User: What is the target?

Expert: It is caffeoyl-CoA O-methyltransferase from Caryophyllales, possibly just one domain, and the binder is a 64-residue minibinder. All structures here are predicted, and the outcomes come from scoring their interfaces rather than from measurement.

User: These are the starting sequences.

Target: MVLPADEGLFLSMLLKIMNAKKTIEIEVFTGYSVLNTALAVPDNGKVIAIDLNKEYYETGIPFIKKAGMEHKIDFIHGNAMQALNELIANGKEVGSFDFAFVDADKINYINYHKILLKLVKVGGIIAYDNTLWYGSVVAPEIFTT

Binder: DDDDDDSSELILIRRDKNGNEFALVFRFTKDGVKVDVYSDDDDDEDKVSFVSFIISVLLMFLKN

Co-folded model of the target and the binder:
Amino acid sequence: MVLPADEGLFLSMLLKIMNAKKTIEIEVFTGYSVLNTALAVPDNGKVIAIDLNKEYYETGIPFIKKAGMEHKIDFIHGNAMQALNELIANGKEVGSFDFAFVDADKINYINYHKILLKLVKVGGIIAYDNTLWYGSVVAPEIFTT
Amino acid sequence: DDDDDDSSELILIRRDKNGNEFALVFRFTKDGVKVDVYSDDDDDEDKVSFVSFIISVLLMFLKN
Repeated sequence: MVLPADEGLFLSMLLKIMNAKKTIEIEVFTGYSVLNTALAVPDNGKVIAIDLNKEYYETGIPFIKKAGMEHKIDFIHGNAMQALNELIANGKEVGSFDFAFVDADKINYINYHKILLKLVKVGGIIAYDNTLWYGSVVAPEIFTT
Repeated sequence: DDDDDDSSELILIRRDKNGNEFALVFRFTKDGVKVDVYSDDDDDEDKVSFVSFIISVLLMFLKN
């Protein structure tokens, strides 16, 4: 079971070029993306990982530990919107992130984006994984809900 | 034979100091990487913002 090599390599290069030190990831599943990020940030870097499903993340912990990356990762077990709102309310987290990666339920991407714009610094990057297309959806005026 | 499983997309969104959003859409295929660029500062009343475009695509998953 392997991450898509091209996407993972691209993200690793991007993080290194940015000199990204503080990152956040929304829904991390077994932790392959989190491990990829942790490997790319400096040793004093930080990866905040949020997932409602702790069971999937627990399957990845042995690999994260074997890679020596456990110290860079702060896992938050819980609802992503709640965790993000708590970070905003804390105040010190606003504008503090260099990079965010979202690979989650797509219906919530716009809601995550609104909050992540507050957490990620100006000039930082918010990345969304979108590996599936079901055809095209036409103009937003059709979707005014 | 197009194989949808052979491609993945990564959307990178960056906000500038004026609040404008820029998006790069990377498609990773076995033949290489294709990049498309979108910007919010394209002022046309009828244009779909990048955020609205993302919402439109993501709502296709409501059937799941």

Where does the binder sit?

Expert: Its first strand pairs with the target's backbone from Gly123 to Asn130. On one side it meets the target's helix bearing Glu7, Phe10 and Leu14, and on the other the target's His113 and Leu117.

User: What does F26N+F28Y+L58I do?

Expert: The mutant is about level by the score, so the start remains the running best. In the binder's second strand, Asn26 only grazes the target's Phe10, and Tyr28 leaves it while keeping Asp6 and Glu7. The pose shifts, and binder Ile58 reaches the target's Ile17, which may compensate.

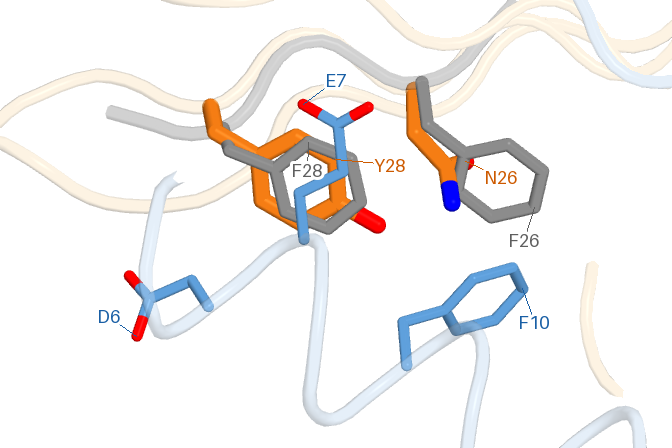
F28Y and F26N beside the target's Asp6, Glu7 and Phe10, with old side chains gray, new ones orange and target residues blue. Only one of the repeated predictions is pictured each time, with dashes for its possible hydrogen bonds; the text follows the consensus of the predictions, so the two can differ.

User: And E9D+R27Y+L62I?

Expert: Predicted binding is essentially unchanged, and the start stays. In a shifted pose, the binder's shorter Asp9 keeps its backbone pairing with the target's Asn130 but loses the additional hydrogen bond and packing, which seem dispensable. Binder Tyr27 brushes the target's Tyr134, and position 62 has no lasting contact.

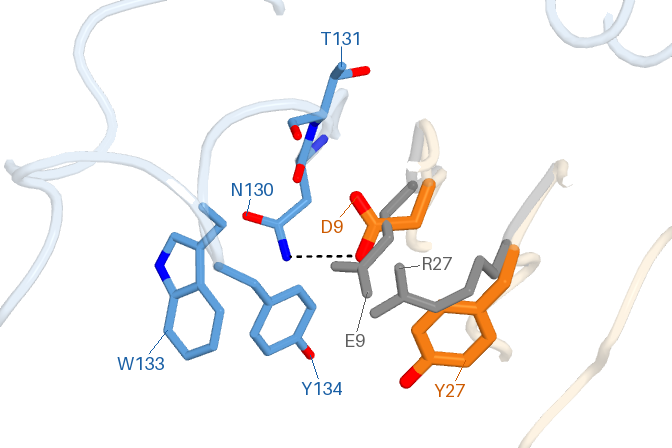
E9D and R27Y with the target's Asn130, Thr131, Trp133 and Tyr134.

User: How does E21N+F28Y+S56F fare?

Expert: It is predicted to bind more weakly than the start. The binder's Glu21 hydrogen-bonds to the target's His113 and rests against Leu117, whereas Asn21, perhaps too short, loses the bond and hardly reaches the leucine. As the pose moves, binder Tyr28 trades the target's Asp6, Glu7 and Phe10 for Leu3. Binder Phe56 finds no partner.

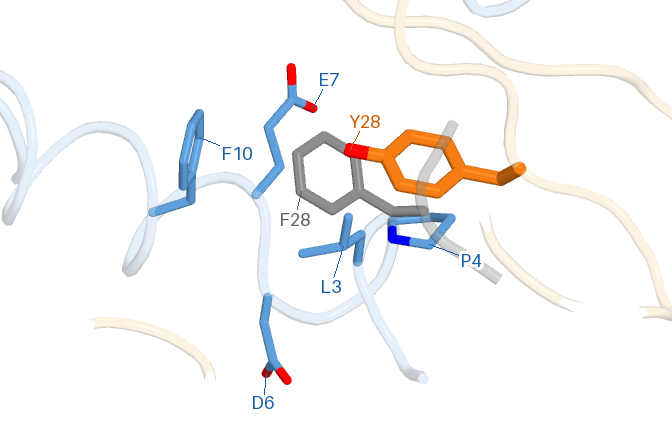
F28Y with the target's Leu3, Asp6, Glu7 and Phe10.

User: What about E9L+L10M+R15L?

Expert: This mutant is inferior to the start by the score. The first strand stays paired, but binder Leu9 and Leu15 lack polar side chains, and hydrogen bonds to the target's Asn130 and Leu117 backbone disappear. Binder Met10 adds the target's Glu7 to Phe10 and Leu11, while the pose shifts and binder Leu12 leaves the target's Leu14. Any of these could contribute.

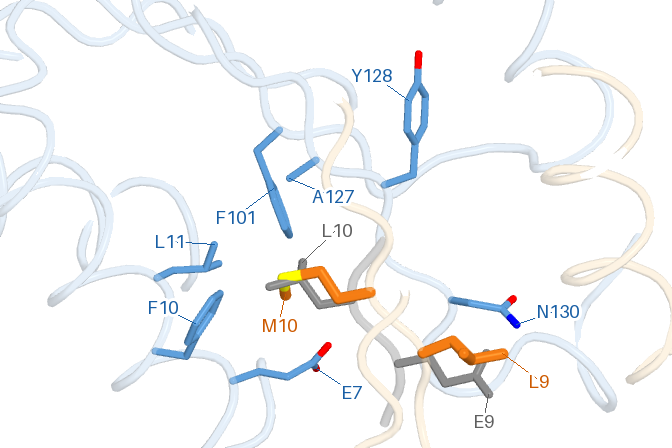
L10M and E9L with the target's Glu7, Phe10, Leu11 and Asn130.

User: And L10K+K17H+F28M?

Expert: It is far inferior to the start by the score, and no reliable pose emerges. The binder's Leu10 lies against the target's Phe10 and Leu11, where burying a charged lysine would plausibly be costly. The mutant also removes binder Phe28 from the same helix and alters Lys17, which only skims the target's Val122, so the cause is uncertain.

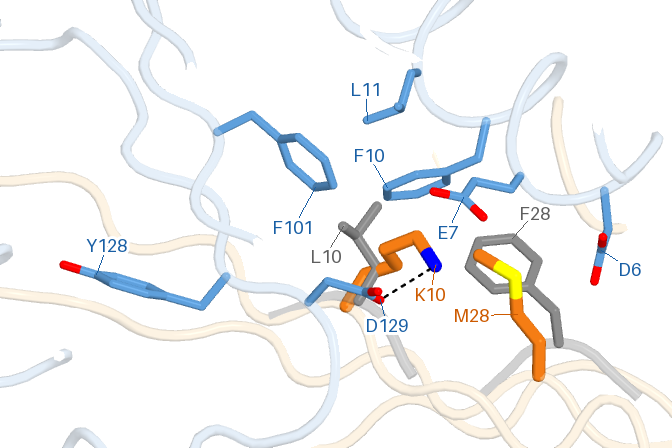
L10K and F28M with the target's Glu7, Phe10 and Leu11.

User: What happens with S8V+I11T+F61Y?

Expert: It is predicted to bind more tightly and becomes the running best. In the binder's long helix, Phe61 has no stable contact, but Tyr61 lies against the target's Leu9, Phe10 and Met13 and hydrogen-bonds to Asp6, a setting suited to a ring with a polar tip. Binder Val8 exchanges serine's bond to the target's Glu7 for packing against Pro4 and Glu7, and Thr11 stays paired with the target's Tyr128. The shifted pose also brings binder Tyr38, Phe50 and Phe53 onto the target's Phe143, Ile125 and Leu14, respectively. The broader hydrophobic interface may explain the gain, though no replacement is isolated.

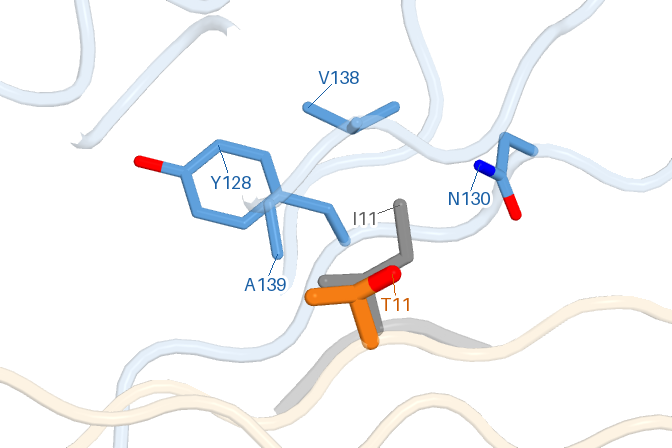
I11T with the target's Tyr128, Asn130, Val138 and Ala139.

User: What does E21Q+F22M+M60L do to that design?

Expert: The score is about the same, so these are not kept. Binder Gln21 matches glutamate's length and preserves the bond to the target's His113 and the packing against Leu117 and Phe143. Binder position 22 stays marginal, and Leu60 touches the target's Met13 where methionine touches Ile17.

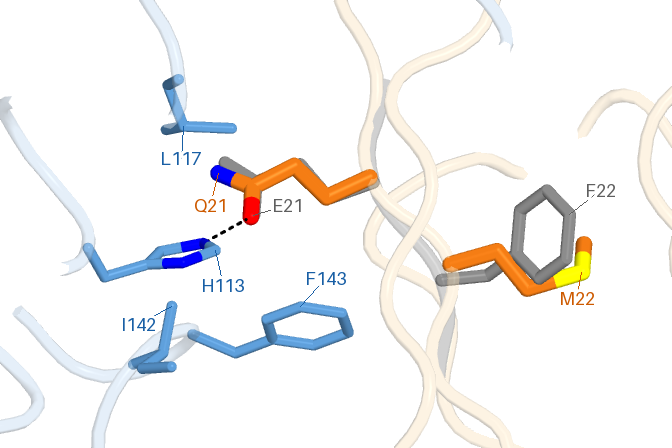
E21Q and F22M with the target's His113, Leu117, Ile142 and Phe143.

User: And R14Q+D40Q?

Expert: It is predicted to bind about as tightly as the running best, which stands. Like arginine, binder Gln14 hydrogen-bonds to the backbone of the target's Gly123, so a positive charge seems unnecessary. The binder's loop position 40 remains out of steady contact.

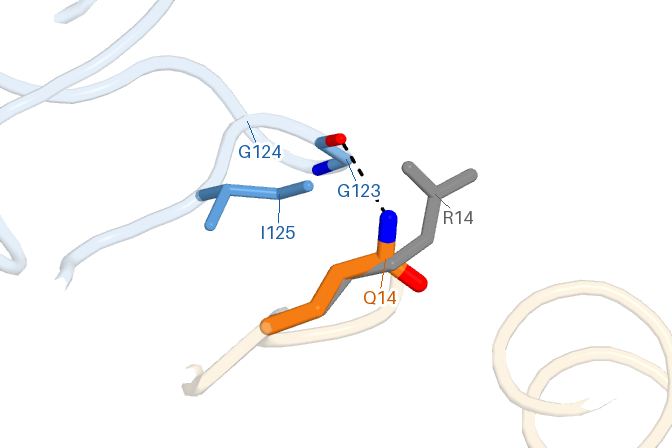
R14Q with the target's Gly123, Gly124 and Ile125.

User: How about L10F+I54F+L58Y?

Expert: By the score, it is inferior to the running best. Binder Phe10 gains a backbone bond to the target's Asn130 but loses Leu11, binder Tyr58 leaves the target's Phe10, and binder Phe54 reaches the target's Tyr109. The bulkier rings may force the accompanying change of pose, which strips binder Tyr38, Phe50 and Phe53 of the contacts gained earlier.

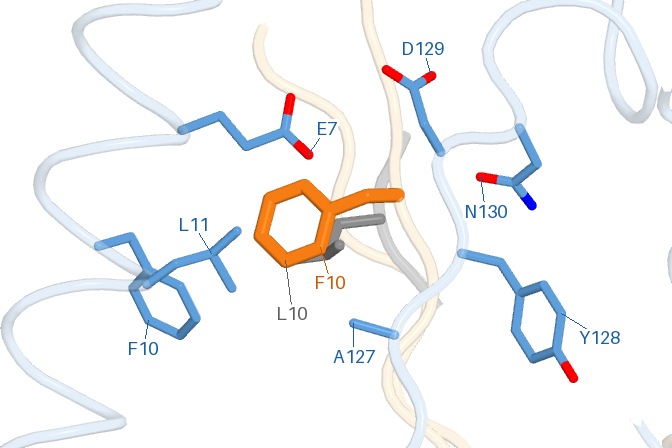
L10F with the target's Glu7, Phe10, Leu11 and Asn130.

User: What comes of L12N+R14L+F50Y?

Expert: Predicted binding is far weaker than for the running best, with no trustworthy placement of the binder. Its Leu12 and Phe50 both cover the target's Ile125, and Leu12 also meets Ala127, so polar groups probably suit this greasy patch poorly. Binder Leu14 also lacks a side chain able to hydrogen-bond to the target's Gly123.

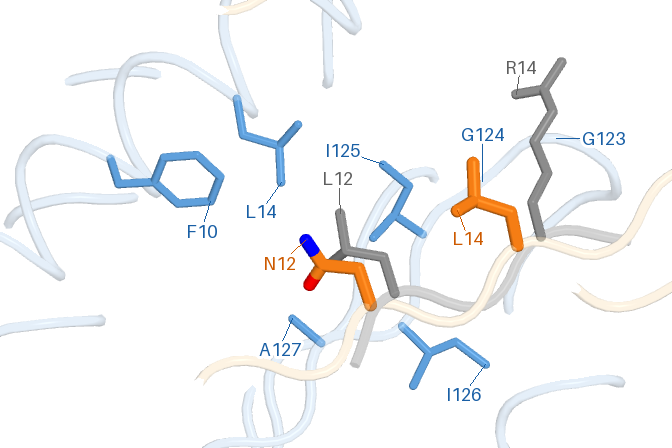
L12N and R14L with the target's Gly123, Ile125 and Ala127.

User: And R15P+F50L+F53L?

Expert: This one is far inferior to the running best by the score. Binder Pro15 loses arginine's bond to the target's Leu117 backbone, although the model retains pairing with Gly123. Binder Leu50 still meets the target's Ile125, but Leu53 keeps only Ile17 and loses Leu14, and binder Tyr61 leaves the target's Phe10. Proline may strain the strand while the smaller side chains loosen the helix's fit.

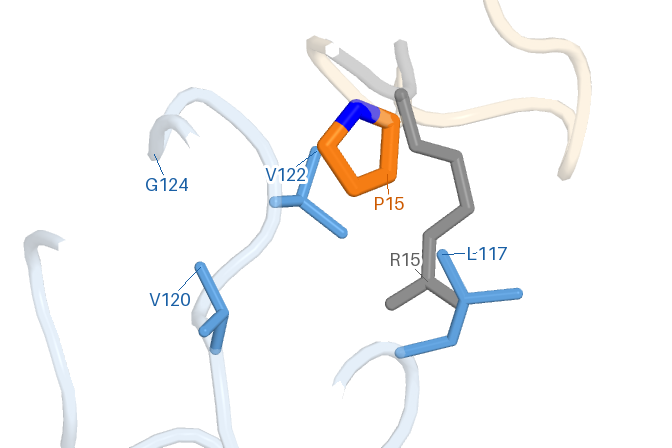
R15P with the target's Leu117, Val120, Val122 and Gly124.

User: What does E21Q+F26L give?

Expert: The mutant is superior by the score and takes over as the running best. Binder Gln21 keeps the target's His113, Leu117 and Phe143, and Leu26 meets the target's Phe10 as phenylalanine does. Elsewhere, binder Glu9 regains its extra bond to the target's Asn130, Asp40 reaches the target's Phe143, and Arg14 loses its bond to the target's Gly123. E21Q also appears in a level mutant, which hints at F26L without isolating it.

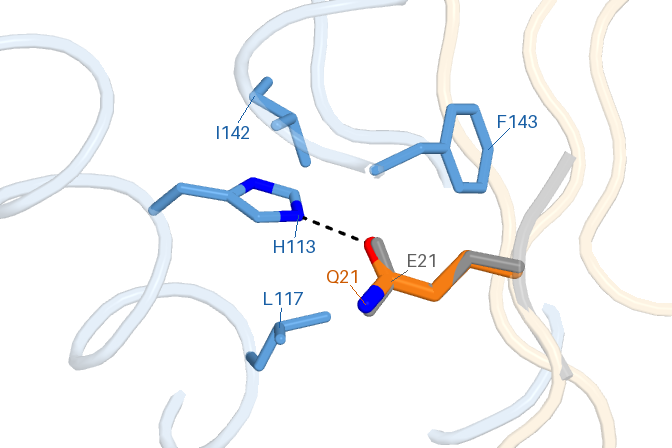
E21Q with the target's His113, Leu117, Ile142 and Phe143.

User: And D5S+F50N+L58M?

Expert: Weaker binding is predicted, and the running best stands. Binder Asn50 and Met58 give up the target's Ile125 and Phe10, respectively, while Ser5 merely brushes the target's Trp133. Binder Tyr38 also leaves the target's Ala139 and Pro140. Lost hydrophobic packing is a likely cause.

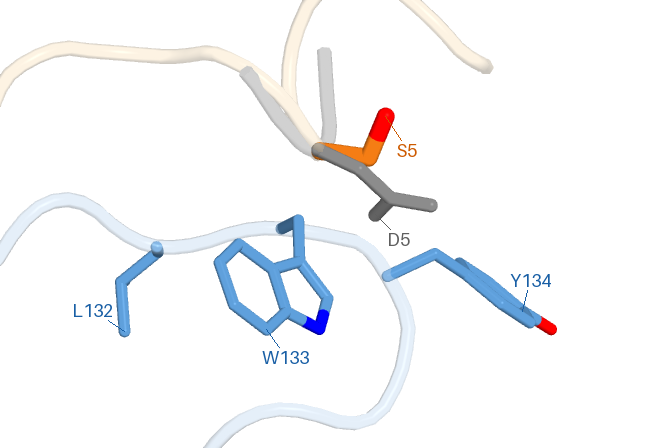
D5S with the target's Leu132, Trp133 and Tyr134.

User: How does E9H+R14E+F28Y compare?

Expert: It is inferior to the running best by the score. Binder His9 stays paired with the target's Asn130 and reaches Leu132, but binder positions 9 and 11 each lose a hydrogen bond to Asn130. Binder Glu14 still touches the target's Gly123, while Tyr28 loosens its hold on the target's Phe10. Similar losses occur in a level mutant or two, so the contacts do not settle the cause.

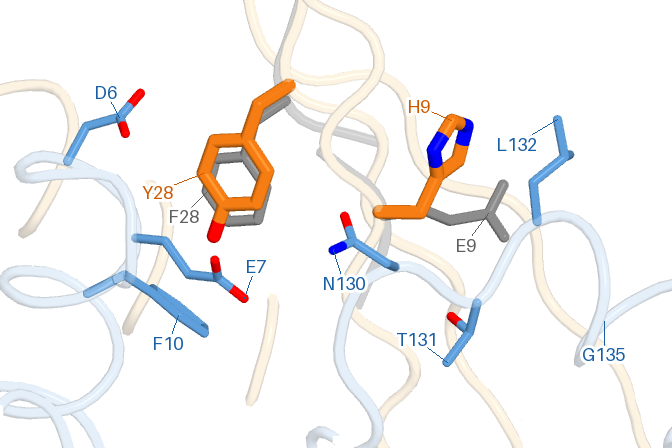
E9H and F28Y with the target's Glu7, Phe10, Asn130 and Leu132.

User: What about R14Q+L24V+N64Q?

Expert: Tighter binding is predicted, making this the running best. Binder Gln14 restores the bond to the target's Gly123 backbone, and the longer Gln64 settles against the target's Met13, which asparagine only grazes. Binder Val24, like leucine, has no steady target contact. The gain comes despite binder Glu9 and Thr11 each losing a bond to the target's Asn130, and no single replacement can take the credit.

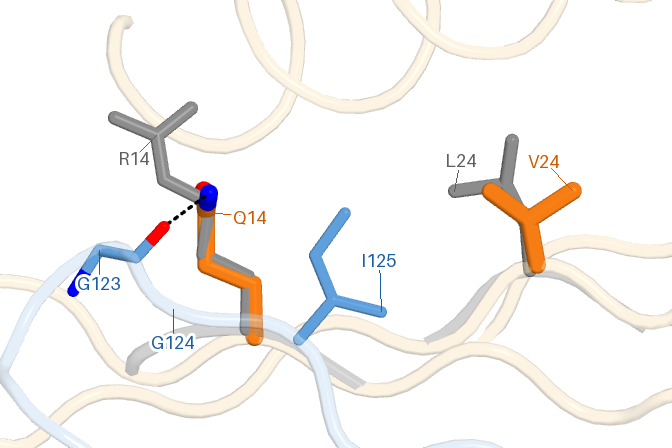
R14Q and L24V with the target's Gly123, Gly124 and Ile125.

User: And D36R+Y38F+D42P?

Expert: The score hardly moves, and these are not kept. In the binder's third strand, Phe38 covers the target's Ala139, Pro140 and Phe143 just as tyrosine does, suggesting that the hydroxyl is expendable. Binder positions 36 and 42 make no lasting contact either way.

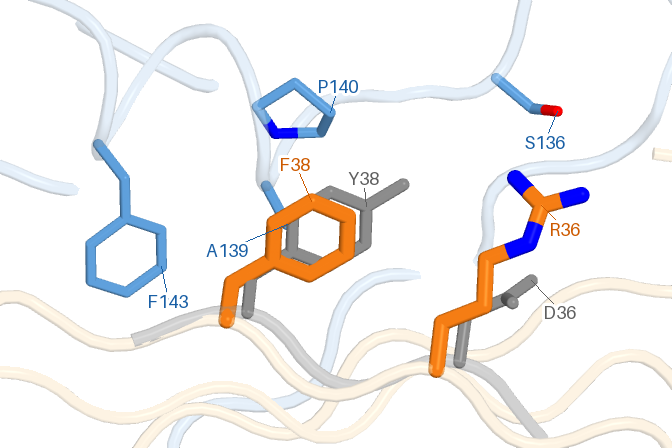
Y38F and D36R with the target's Ala139, Pro140 and Phe143.

User: What does E9L+F22Y+Y61K do?

Expert: It is predicted to bind more weakly than the running best. Binder Leu9 stays paired with the target's Asn130 but loses glutamate's hydrogen bonds to Thr131 and Leu132. Binder Lys61 lies along the target's Ala5, Asp6, Leu9 and Phe10, without tyrosine's bond to Asp6 or contact with Met13. Either loss could matter, while binder position 22 stays peripheral.

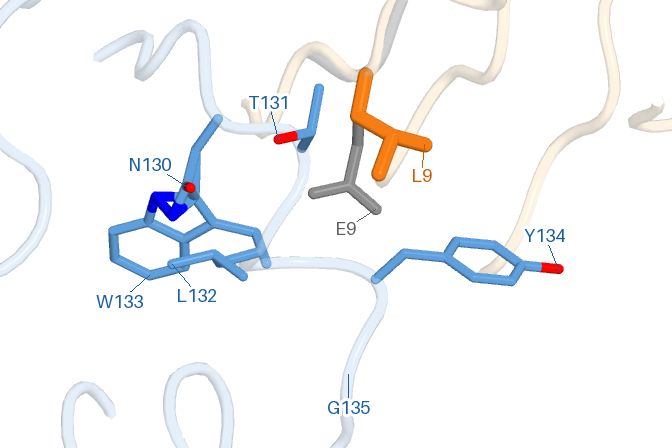
E9L with the target's Asn130, Thr131 and Leu132.

User: Which design is best overall?

Expert: The one carrying S8V+I11T+R14Q+E21Q+L24V+F26L+F61Y+N64Q. It is far superior to the start by the score, and its interface is predicted with confidence.

Final binder: DDDDDDSVELTLIQRDKNGNQFAVVLRFTKDGVKVDVYSDDDDDEDKVSFVSFIISVLLMYLKQ

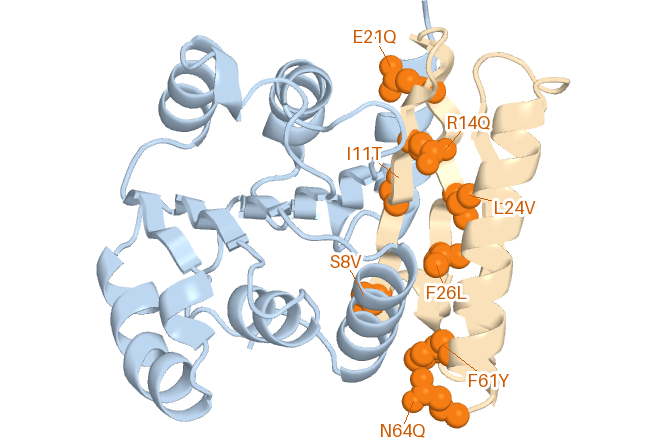
The whole final complex, with the target pale blue, the binder pale orange and side chains that differ from the start as orange spheres.

User: What does this target want from a binder?

Expert: The predictions favor a strand, binder positions 9 to 15, paired with the target's Gly123 to Asn130, with leucines at 10 and 12 against the hydrophobic surface around the target's Phe10 and Ile125. They favor hydrogen-bonding side chains at the edges: binder Glu9 near the target's Thr131, Gln14 at Gly123, Arg15 at Leu117, and glutamine or glutamate at 21 for His113.

Nonpolar packing completes the modelled interface. Binder Phe50 covers the target's Ile125, Phe53 covers Leu14 and Ile17, and Leu26, Phe28 and Leu58 gather around Phe10. An aromatic ring at binder position 38 suits the target's Pro140 and Phe143, and binder Tyr61 spans the target's Asp6 to Met13.

The predictions lean against charge or extra bulk at binder position 10, polar groups at 12 or 50, leucine at 9, proline at 15, asparagine at 21, a smaller side chain at 53 and lysine at 61. Each comes from a mutant with several replacements, so these cautions remain inferences.